# Antibody edits against an ArsR family transcriptional regulator

The target is a bacterial ArsR family transcriptional regulator: MEEIFRALSSNIRLKILEYIADESRTVSDIVKRFSLTQPTISHHLKVLKKVGLIVERRYKKWVYYGLNHELFDNVKGFLEKLFKKGR

The starting antibody Fv, numbered sequentially along each chain, is: VH: EVQLVQSGAEVKKPGDSLKISCKGSGYTFTNYVVGWVRQKPGKGLEWMGIILPYINLIRYSPSSLGQVSISVDKSISTAYLQWSSLKASDTAMYYCARLLRNPELGRDTGVPEYWGQGTLVTVSS VL: QSVLTQPPSVSAAPGQKVTISCSGSNSNIGADDVSWYQQLPETAPKLLIYENNKRPSGIPDRFSGSKSGTSATLGITGLQTGDEADYYCGTDDDSSDSYVFGTGTKVTVL

Computed backbone of the complex, before any changes:
Amino acid sequence: MEEIFRALSSNIRLKILEYIADESRTVSDIVKRFSLTQPTISHHLKVLKKVGLIVERRYKKWVYYGLNHELFDNVKGFLEKLFKKGR
Amino acid sequence: EVQLVQSGAEVKKPGDSLKISCKGSGYTFTNYVVGWVRQKPGKGLEWMGIILPYINLIRYSPSSLGQVSISVDKSISTAYLQWSSLKASDTAMYYCARLLRNPELGRDTGVPEYWGQGTLVTVSS
Amino acid sequence: QSVLTQPPSVSAAPGQKVTISCSGSNSNIGADDVSWYQQLPETAPKLLIYENNKRPSGIPDRFSGSKSGTSATLGITGLQTGDEADYYCGTDDDSSDSYVFGTGTKVTVL
Repeated sequence: MEEIFRALSSNIRLKILEYIADESRTVSDIVKRFSLTQPTISHHLKVLKKVGLIVERRYKKWVYYGLNHELFDNVKGFLEKLFKKGR
Repeated sequence: EVQLVQSGAEVKKPGDSLKISCKGSGYTFTNYVVGWVRQKPGKGLEWMGIILPYINLIRYSPSSLGQVSISVDKSISTAYLQWSSLKASDTAMYYCARLLRNPELGRDTGVPEYWGQGTLVTVSS
Repeated sequence: QSVLTQPPSVSAAPGQKVTISCSGSNSNIGADDVSWYQQLPETAPKLLIYENNKRPSGIPDRFSGSKSGTSATLGITGLQTGDEADYYCGTDDDSSDSYVFGTGTKVTVL
């Protein structure tokens, strides 16, 4: 849990997550969207992937990145438990 | 056993909305690409598009883009094809298919491997 | 529109050989692997050949595929009445970023 929140504590990583949330994207899509260098985007993707917040799949000739919805549901569930206890 | 079971035949009028379904069983539904194929009466097969639920990958053929919507409900292992306003030219048999995955390359392909039984949609005034 | 072209029909007597051509371009057959599908009357299509020449489990070896340049060929030897069907080629098309099917070939057993 701590490493997950550490990965989320970056403005650019939060924006990347929002961009891939409704549809998976390639590295090229993400580089174009944010106008950052490919090494910079690849670094942020690696950080997100290491903690399991994003997943990748090769479809035909391309690699696509999308959210790990299961992990986000776990984070949501953790936060919801805190609210129930605070009632 | 891998099965794709589609919703029943539909008779509609131009302007009607419609959502047809494709339920997958015998495999981990979210982990495979589902494709949609249409076949107009007496015509050949036409690719429509795909969805991979695992990463929310959606792609449309040029003829389907902006004309239909592809979606899933992961909780019931079901893919959908949806029109907001049907046209007479939408009369066709609609197939869903699970696409072939190459495990050696770790790669999803565009190749329909397992097919649903089809849903006949008839749109007439 | 970029479709794969097939002959409308072919026919032969039982036991004979038929071949079905599929003509494409550098953006599809020339760049991507070809698959073949059988559609028996009133049924869903079935995968016969993938990756140009590979057969899924359960497909007899009298069905064969090949590819050369921008064309592909399905071969059916030992033709049987149960082979009477429509046959489609299919491949990825890089120019439209979509999968495409051929125009279809009806095989008639005489």

None of these antibodies has been made or assayed, so all structures and binding effects are computed predictions.

## CDR-H2 and its neighbors

The first mutant carries heavy-chain I50W, I55W and L57I, and its predicted binding is greatly reduced. In the starting design, the running best for now, these CDR-H2 residues form a hydrophobic surface: I50 rests on target Y59, L57 on target Y59 and Y64, and I55 against target S24, V55, R57, Y64 and G66. The mutant cannot be placed reliably on the target, perhaps because the tryptophans crowd a close fit.

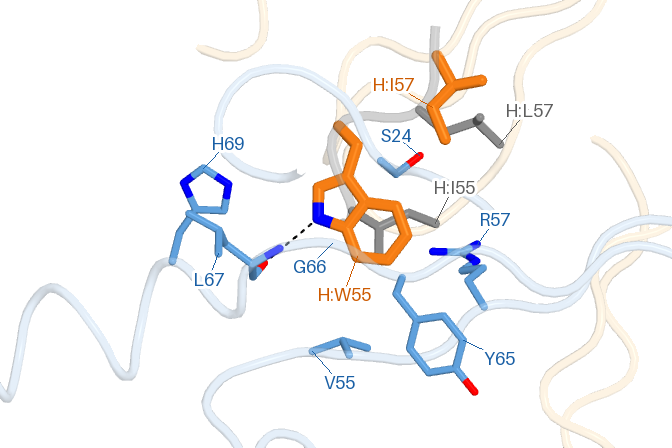
Heavy-chain I55W and L57I near target S24, V55, R57 and G66, with old side chains gray, new ones orange and target residues blue. Each close-up shows one of several predicted models, with close polar atoms joined by dashes; some don't hold up in repeat predictions, and the text doesn't count them.

With heavy-chain V33F and R101W, predicted affinity decreases. V33 in CDR-H1 lies against target Y59, and R101 in CDR-H3 against target R57, despite their shared positive charge. No dependable binding mode emerges for the mutant. Any relief from repulsion may be outweighed by the added aromatic bulk.

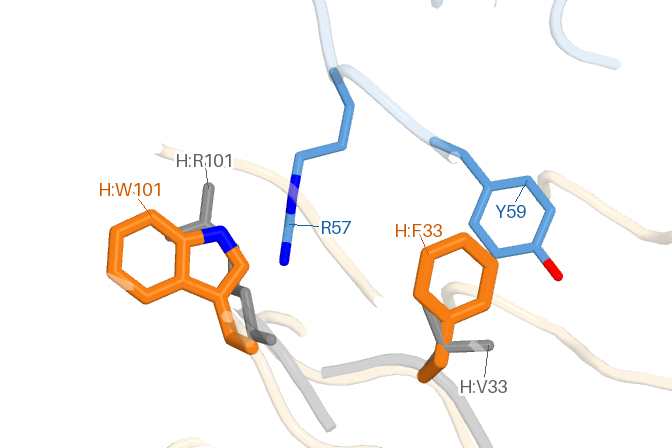
Heavy-chain V33F and R101W with target R57 and Y59.

Heavy-chain L57D with light-chain Y99T is expected to give a much weaker binder. The leucine covers target Y59 and Y64, whereas the CDR-L3 tyrosine only grazes target K60. The mutant's position is uncertain, but a carboxylate is plausibly a poor substitute for leucine against aromatic rings.

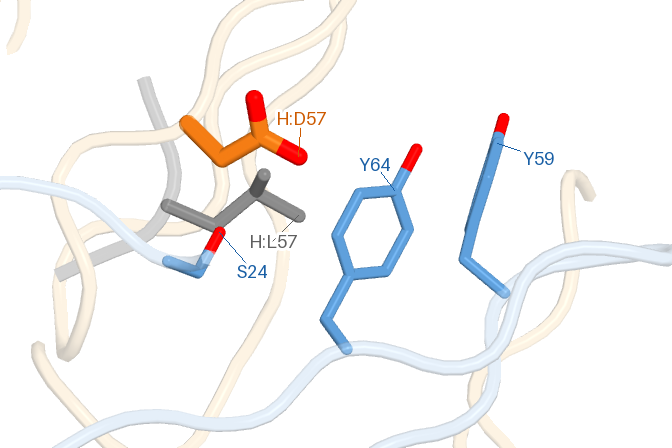
Heavy-chain L57D with target S24, Y59 and Y64.

Combining heavy-chain L52T, I55Q and G106A sharply lowers predicted affinity. L52 and I55 both press against target R57, while G106 in CDR-H3 merely brushes target R58. No trustworthy complex results. Making both CDR-H2 side chains polar probably weakens the hydrophobic surface, although the edits cannot be separated.

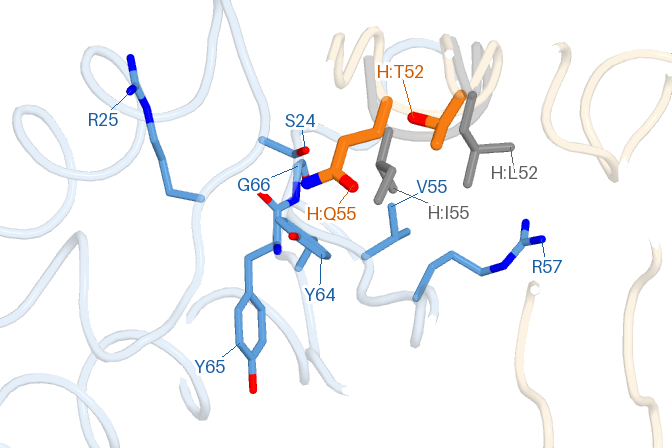
Heavy-chain I55Q and L52T, laid onto the earlier design's pose, near target S24, V55, R57 and Y64.

Predicted binding is also greatly reduced by heavy-chain I55A and N56M. Alanine lacks the isoleucine's reach across the target's strands, and methionine cannot reproduce the asparagine's hydrogen bond to the backbone of target D22. Without a reliable pose these explanations remain inferences, but larger, polar and smaller replacements for I55 have all appeared in mutants that fare badly.

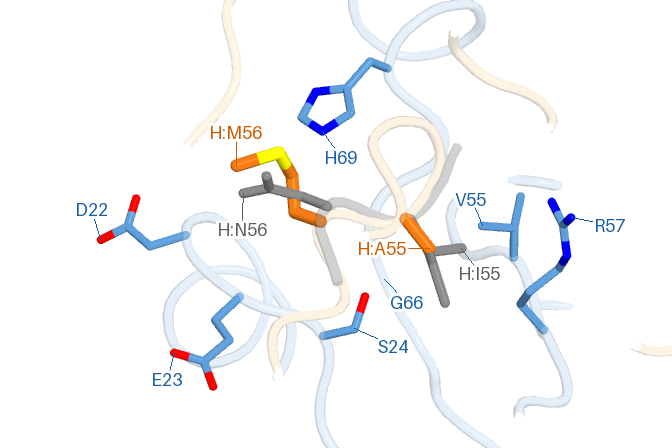
Heavy-chain I55A and N56M near target D22, S24, V55 and R57.

## Loops facing target R57 to K61

A mutant with heavy-chain I50V and D108E and light-chain D92A is expected to be a far weaker binder. Heavy-chain D108 in CDR-H3 forms a salt bridge with target R57, lies against target Y59 and pairs its backbone with those of target R58 and K60. Light-chain D92 forms a salt bridge with target K60. The mutant has no well-defined placement. Its edits lengthen one acid, remove the other and trim the side chain beside target Y59, and any of these could contribute.

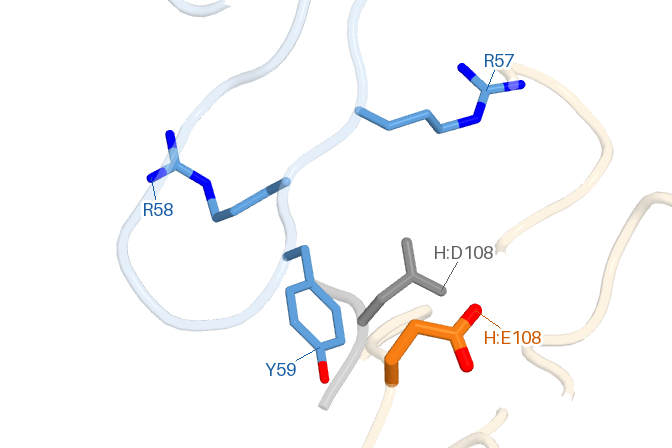
Heavy-chain D108E with target R57, R58 and Y59.

With heavy-chain N31G and Y54V, predicted binding is improved, and this mutant becomes the running best. G31 in CDR-H1 keeps the backbone hydrogen bond to target R57 but gives up the side-chain one. V54 touches target V55, as the tyrosine did, and also target R57, while heavy-chain N56 loses its backbone bond to target S24. A compact hydrophobic residue may sit better against the arginine's aliphatic stem, though neither edit is tried alone.

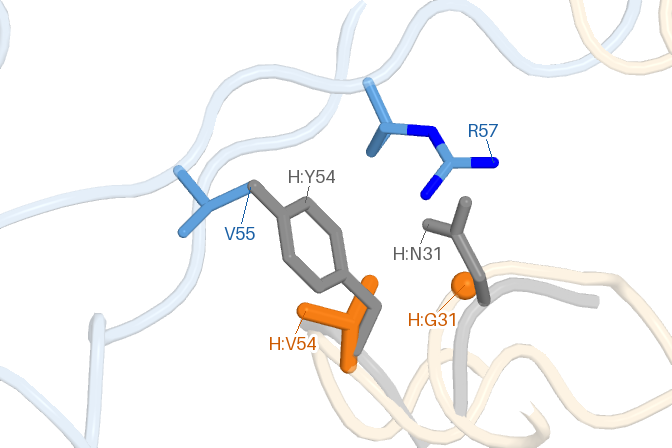
Heavy-chain Y54V and N31G with target V55 and R57.

Predicted affinity falls steeply from this new running best with heavy-chain L57R and R59T and light-chain D94A. The heavy-chain pair had rested on target Y64, and D94 had formed a salt bridge with target K61. The mutant cannot be docked with confidence. Placing a charge at heavy-chain 57 and removing an acid opposite a lysine are both plausible costs.

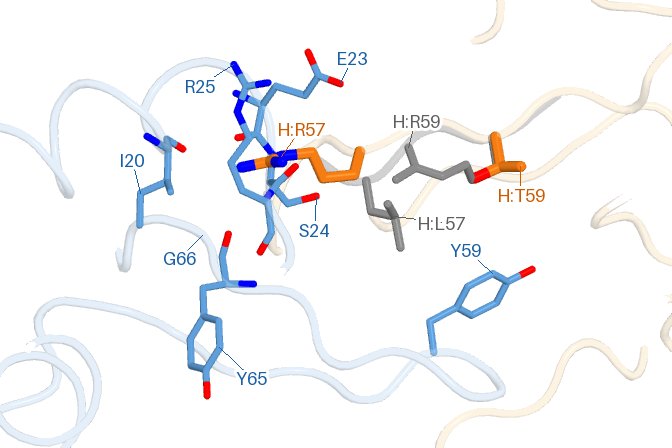
Heavy-chain L57R and R59T, laid onto the earlier design's pose, near target E23, S24 and Y59.

Heavy-chain G31L, L52I and L99P together reduce predicted binding. L31 retains the backbone bond to target R57, but I52 leans on target Y59 instead of R57, and P99 in CDR-H3 loses a faint contact with target Y59. Heavy-chain L57 also parts from target Y59, and heavy-chain R59 from target Y64. Isoleucine branches closer to the backbone than leucine, which may unsettle the neighboring packing.

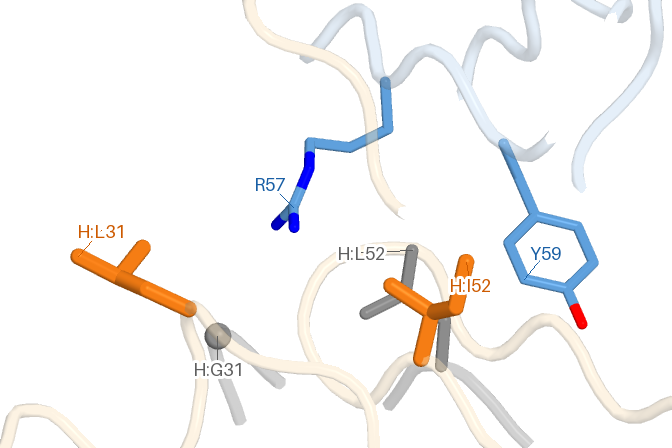
Heavy-chain L52I and G31L with target R57 and Y59.

The mutant with heavy-chain L52S and light-chain D94G is expected to be a weaker binder. Neither new residue keeps a steady hold on the target, so the packing against target R57 and the salt bridge to target K61 both disappear. Heavy-chain I55 loses target G66, and heavy-chain R59 trades its contact with target Y64 for a salt bridge with target E23. That new pairing apparently does not make up for the losses.

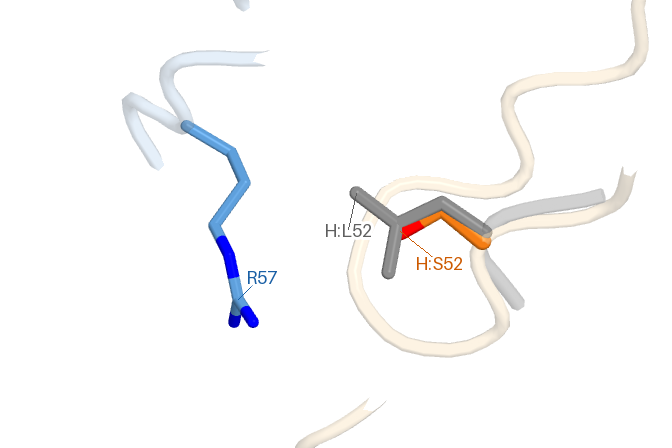
Heavy-chain L52S with target R57.

Heavy-chain R59K and D108E cause a large decrease in predicted affinity. Both preserve charge, yet the mutant has no credible pose. Lysine lacks the flat guanidinium group that arginine can offer target Y64, and glutamate carries its charge farther out than aspartate. Both D108E mutants fare very poorly, suggesting that length matters opposite target R57, although the edit is never isolated.

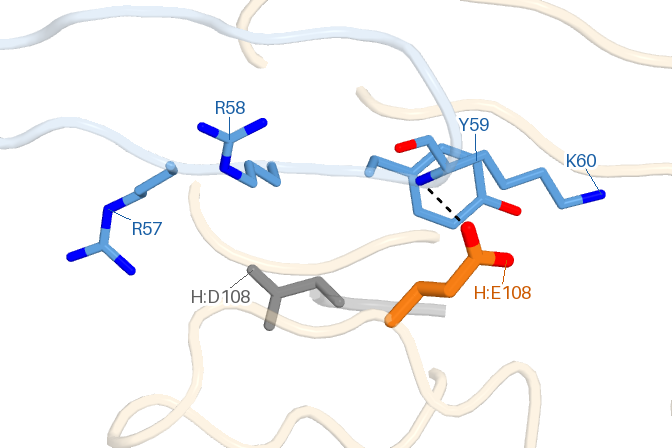
Heavy-chain D108E with target R57, R58, Y59 and K60.

## CDR-H3 and the interface margins

For heavy-chain T109W with light-chain S98R, predicted binding is strongly reduced. The original residues only skim target Y59 and K60, respectively, and the mutant's binding geometry is unresolved. Tryptophan may not fit next to heavy-chain D108, and arginine may be repelled by the target's lysine.

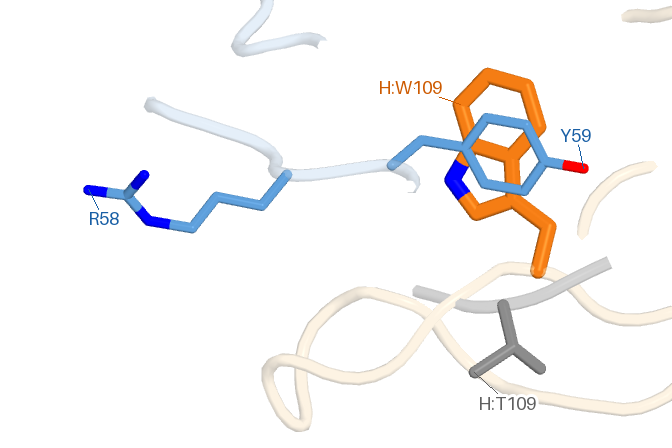
Heavy-chain T109W with target R58 and Y59.

Predicted affinity increases with heavy-chain G31N and P103E and light-chain D32N, and all three pass into the running best. The restored N31 makes the same backbone bond to target R57 as the glycine. Position 103 in CDR-H3 has no lasting target contact before or after, and N32 in CDR-L1 replaces a salt bridge to target K61 with a hydrogen bond. These contacts do not explain the gain, but they show that a neutral partner for K61 is tolerated here.

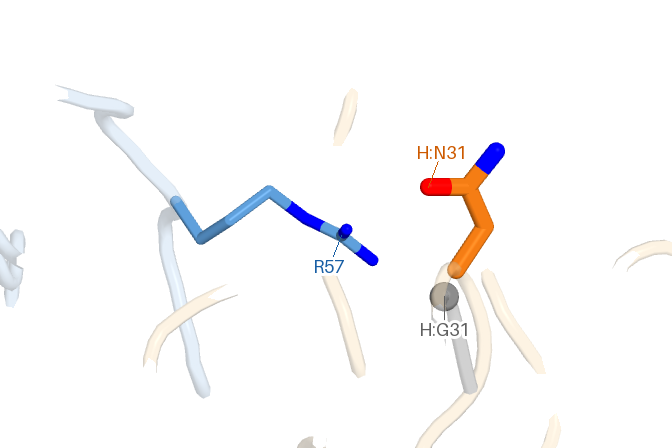
Heavy-chain G31N with target R57.

Heavy-chain L52I with L57Y yields a binder expected to be weaker than the running best. I52 again shifts from target R57 to Y59. Y57 touches target S24 and hydrogen-bonds to target Y64, but leaves target Y59. Heavy-chain I55 gains a backbone bond to target S24, while heavy-chain R59 loses target Y64, as in the earlier L52I and L52S mutants. The added hydrogen bonds seem to be worth less than the original leucine packing.

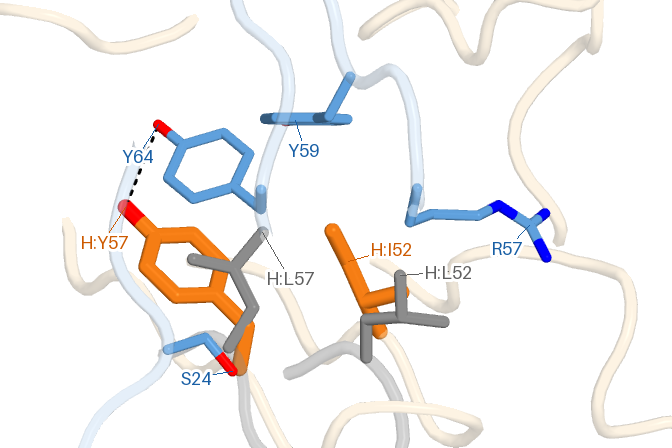
Heavy-chain L57Y and L52I with target S24, R57, Y59 and Y64.

With heavy-chain N31D and G110D, predicted binding is reduced. Where the CDR-H3 glycine made only glancing contact, D110 packs against and hydrogen-bonds to target Y59 and forms a salt bridge with target K60. However, D31 loses the backbone bond to target R57, and light-chain D92 no longer packs against target K60. The new acid may be competing for a lysine that already has a partner.

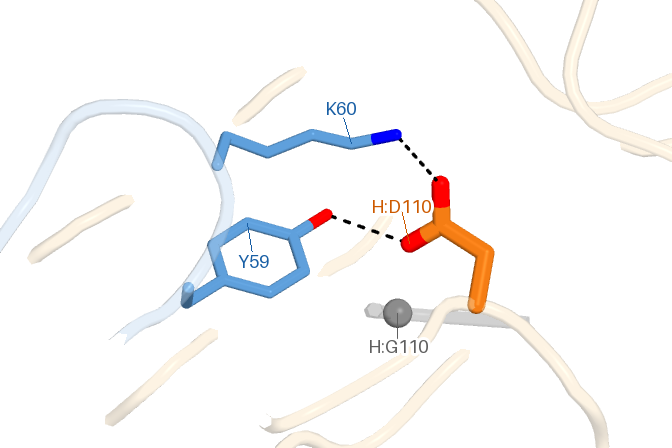
Heavy-chain G110D with target Y59 and K60.

Heavy-chain L99N with light-chain S96T is expected to give a stronger binder and becomes the running best. N99 gives up the leucine's slight contact with target Y59, and position 96 in CDR-L3 has no steady target contact as serine or threonine. Neighboring light-chain D97, however, gains a salt bridge with target K60. The benefit may therefore be indirect, through the way the loops present their side chains.

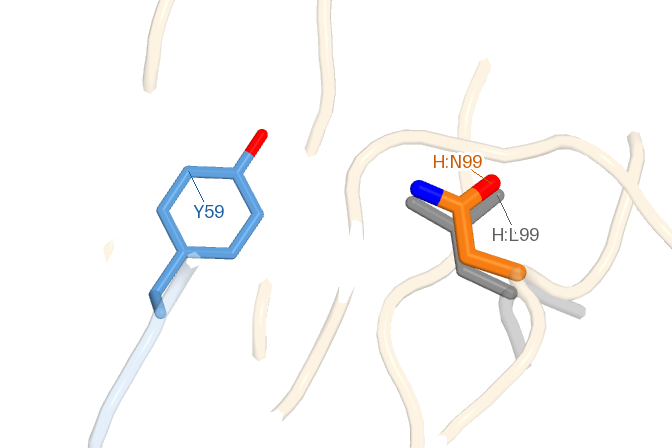
Heavy-chain L99N with target Y59.

## What this target wants from a binder

The L99N and S96T mutant is the best design overall, with a confidently modelled interface and far stronger predicted binding than the start. It carries heavy-chain Y54V, L99N and P103E and light-chain D32N and S96T, with heavy-chain position 31 back to asparagine.

Its sequence is: VH: EVQLVQSGAEVKKPGDSLKISCKGSGYTFTNYVVGWVRQKPGKGLEWMGIILPVINLIRYSPSSLGQVSISVDKSISTAYLQWSSLKASDTAMYYCARNLRNEELGRDTGVPEYWGQGTLVTVSS VL: QSVLTQPPSVSAAPGQKVTISCSGSNSNIGANDVSWYQQLPETAPKLLIYENNKRPSGIPDRFSGSKSGTSATLGITGLQTGDEADYYCGTDDDSTDSYVFGTGTKVTVL

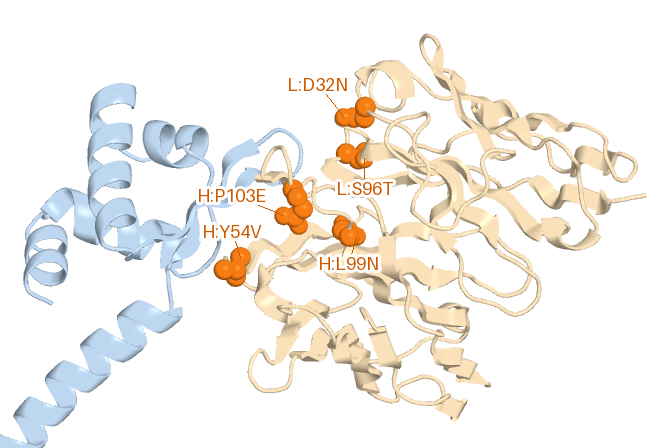
The whole final complex, with the target pale blue, the binder pale orange and side chains that differ from the start as orange spheres.

The predictions favor small to medium aliphatic side chains over the target's strands. Heavy-chain V33, I50 and L57 meet target Y59, heavy-chain L52 and V54 meet target R57, and heavy-chain I55 spans target S24, V55, R57, Y64 and G66. Heavy-chain L57 also covers target Y64.

Around the target's basic stretch, they favor backbone hydrogen bonds and well-placed short acids. Heavy-chain D108 pairs with the charge of target R57 and the backbone of target R58 and K60, while heavy-chain N31 hydrogen-bonds to R57 and heavy-chain R107 lies along R58 and K60. Light-chain D92 and D97 form salt bridges with target K60. Target K61 takes a salt bridge from light-chain D94 and hydrogen bonds from light-chain N32 and the backbone of light-chain A31.

Every mutant combines edits, so individual preferences remain inferences. The predictions weigh against bulky aromatic, polar or charged replacements in the aliphatic patch, isoleucine at heavy-chain 52, glutamate at heavy-chain 108, and removal of light-chain D92 or D94. They favor keeping that core intact and adjusting its edges, where an added hydrogen bond or salt bridge may not pay if it disturbs existing contacts.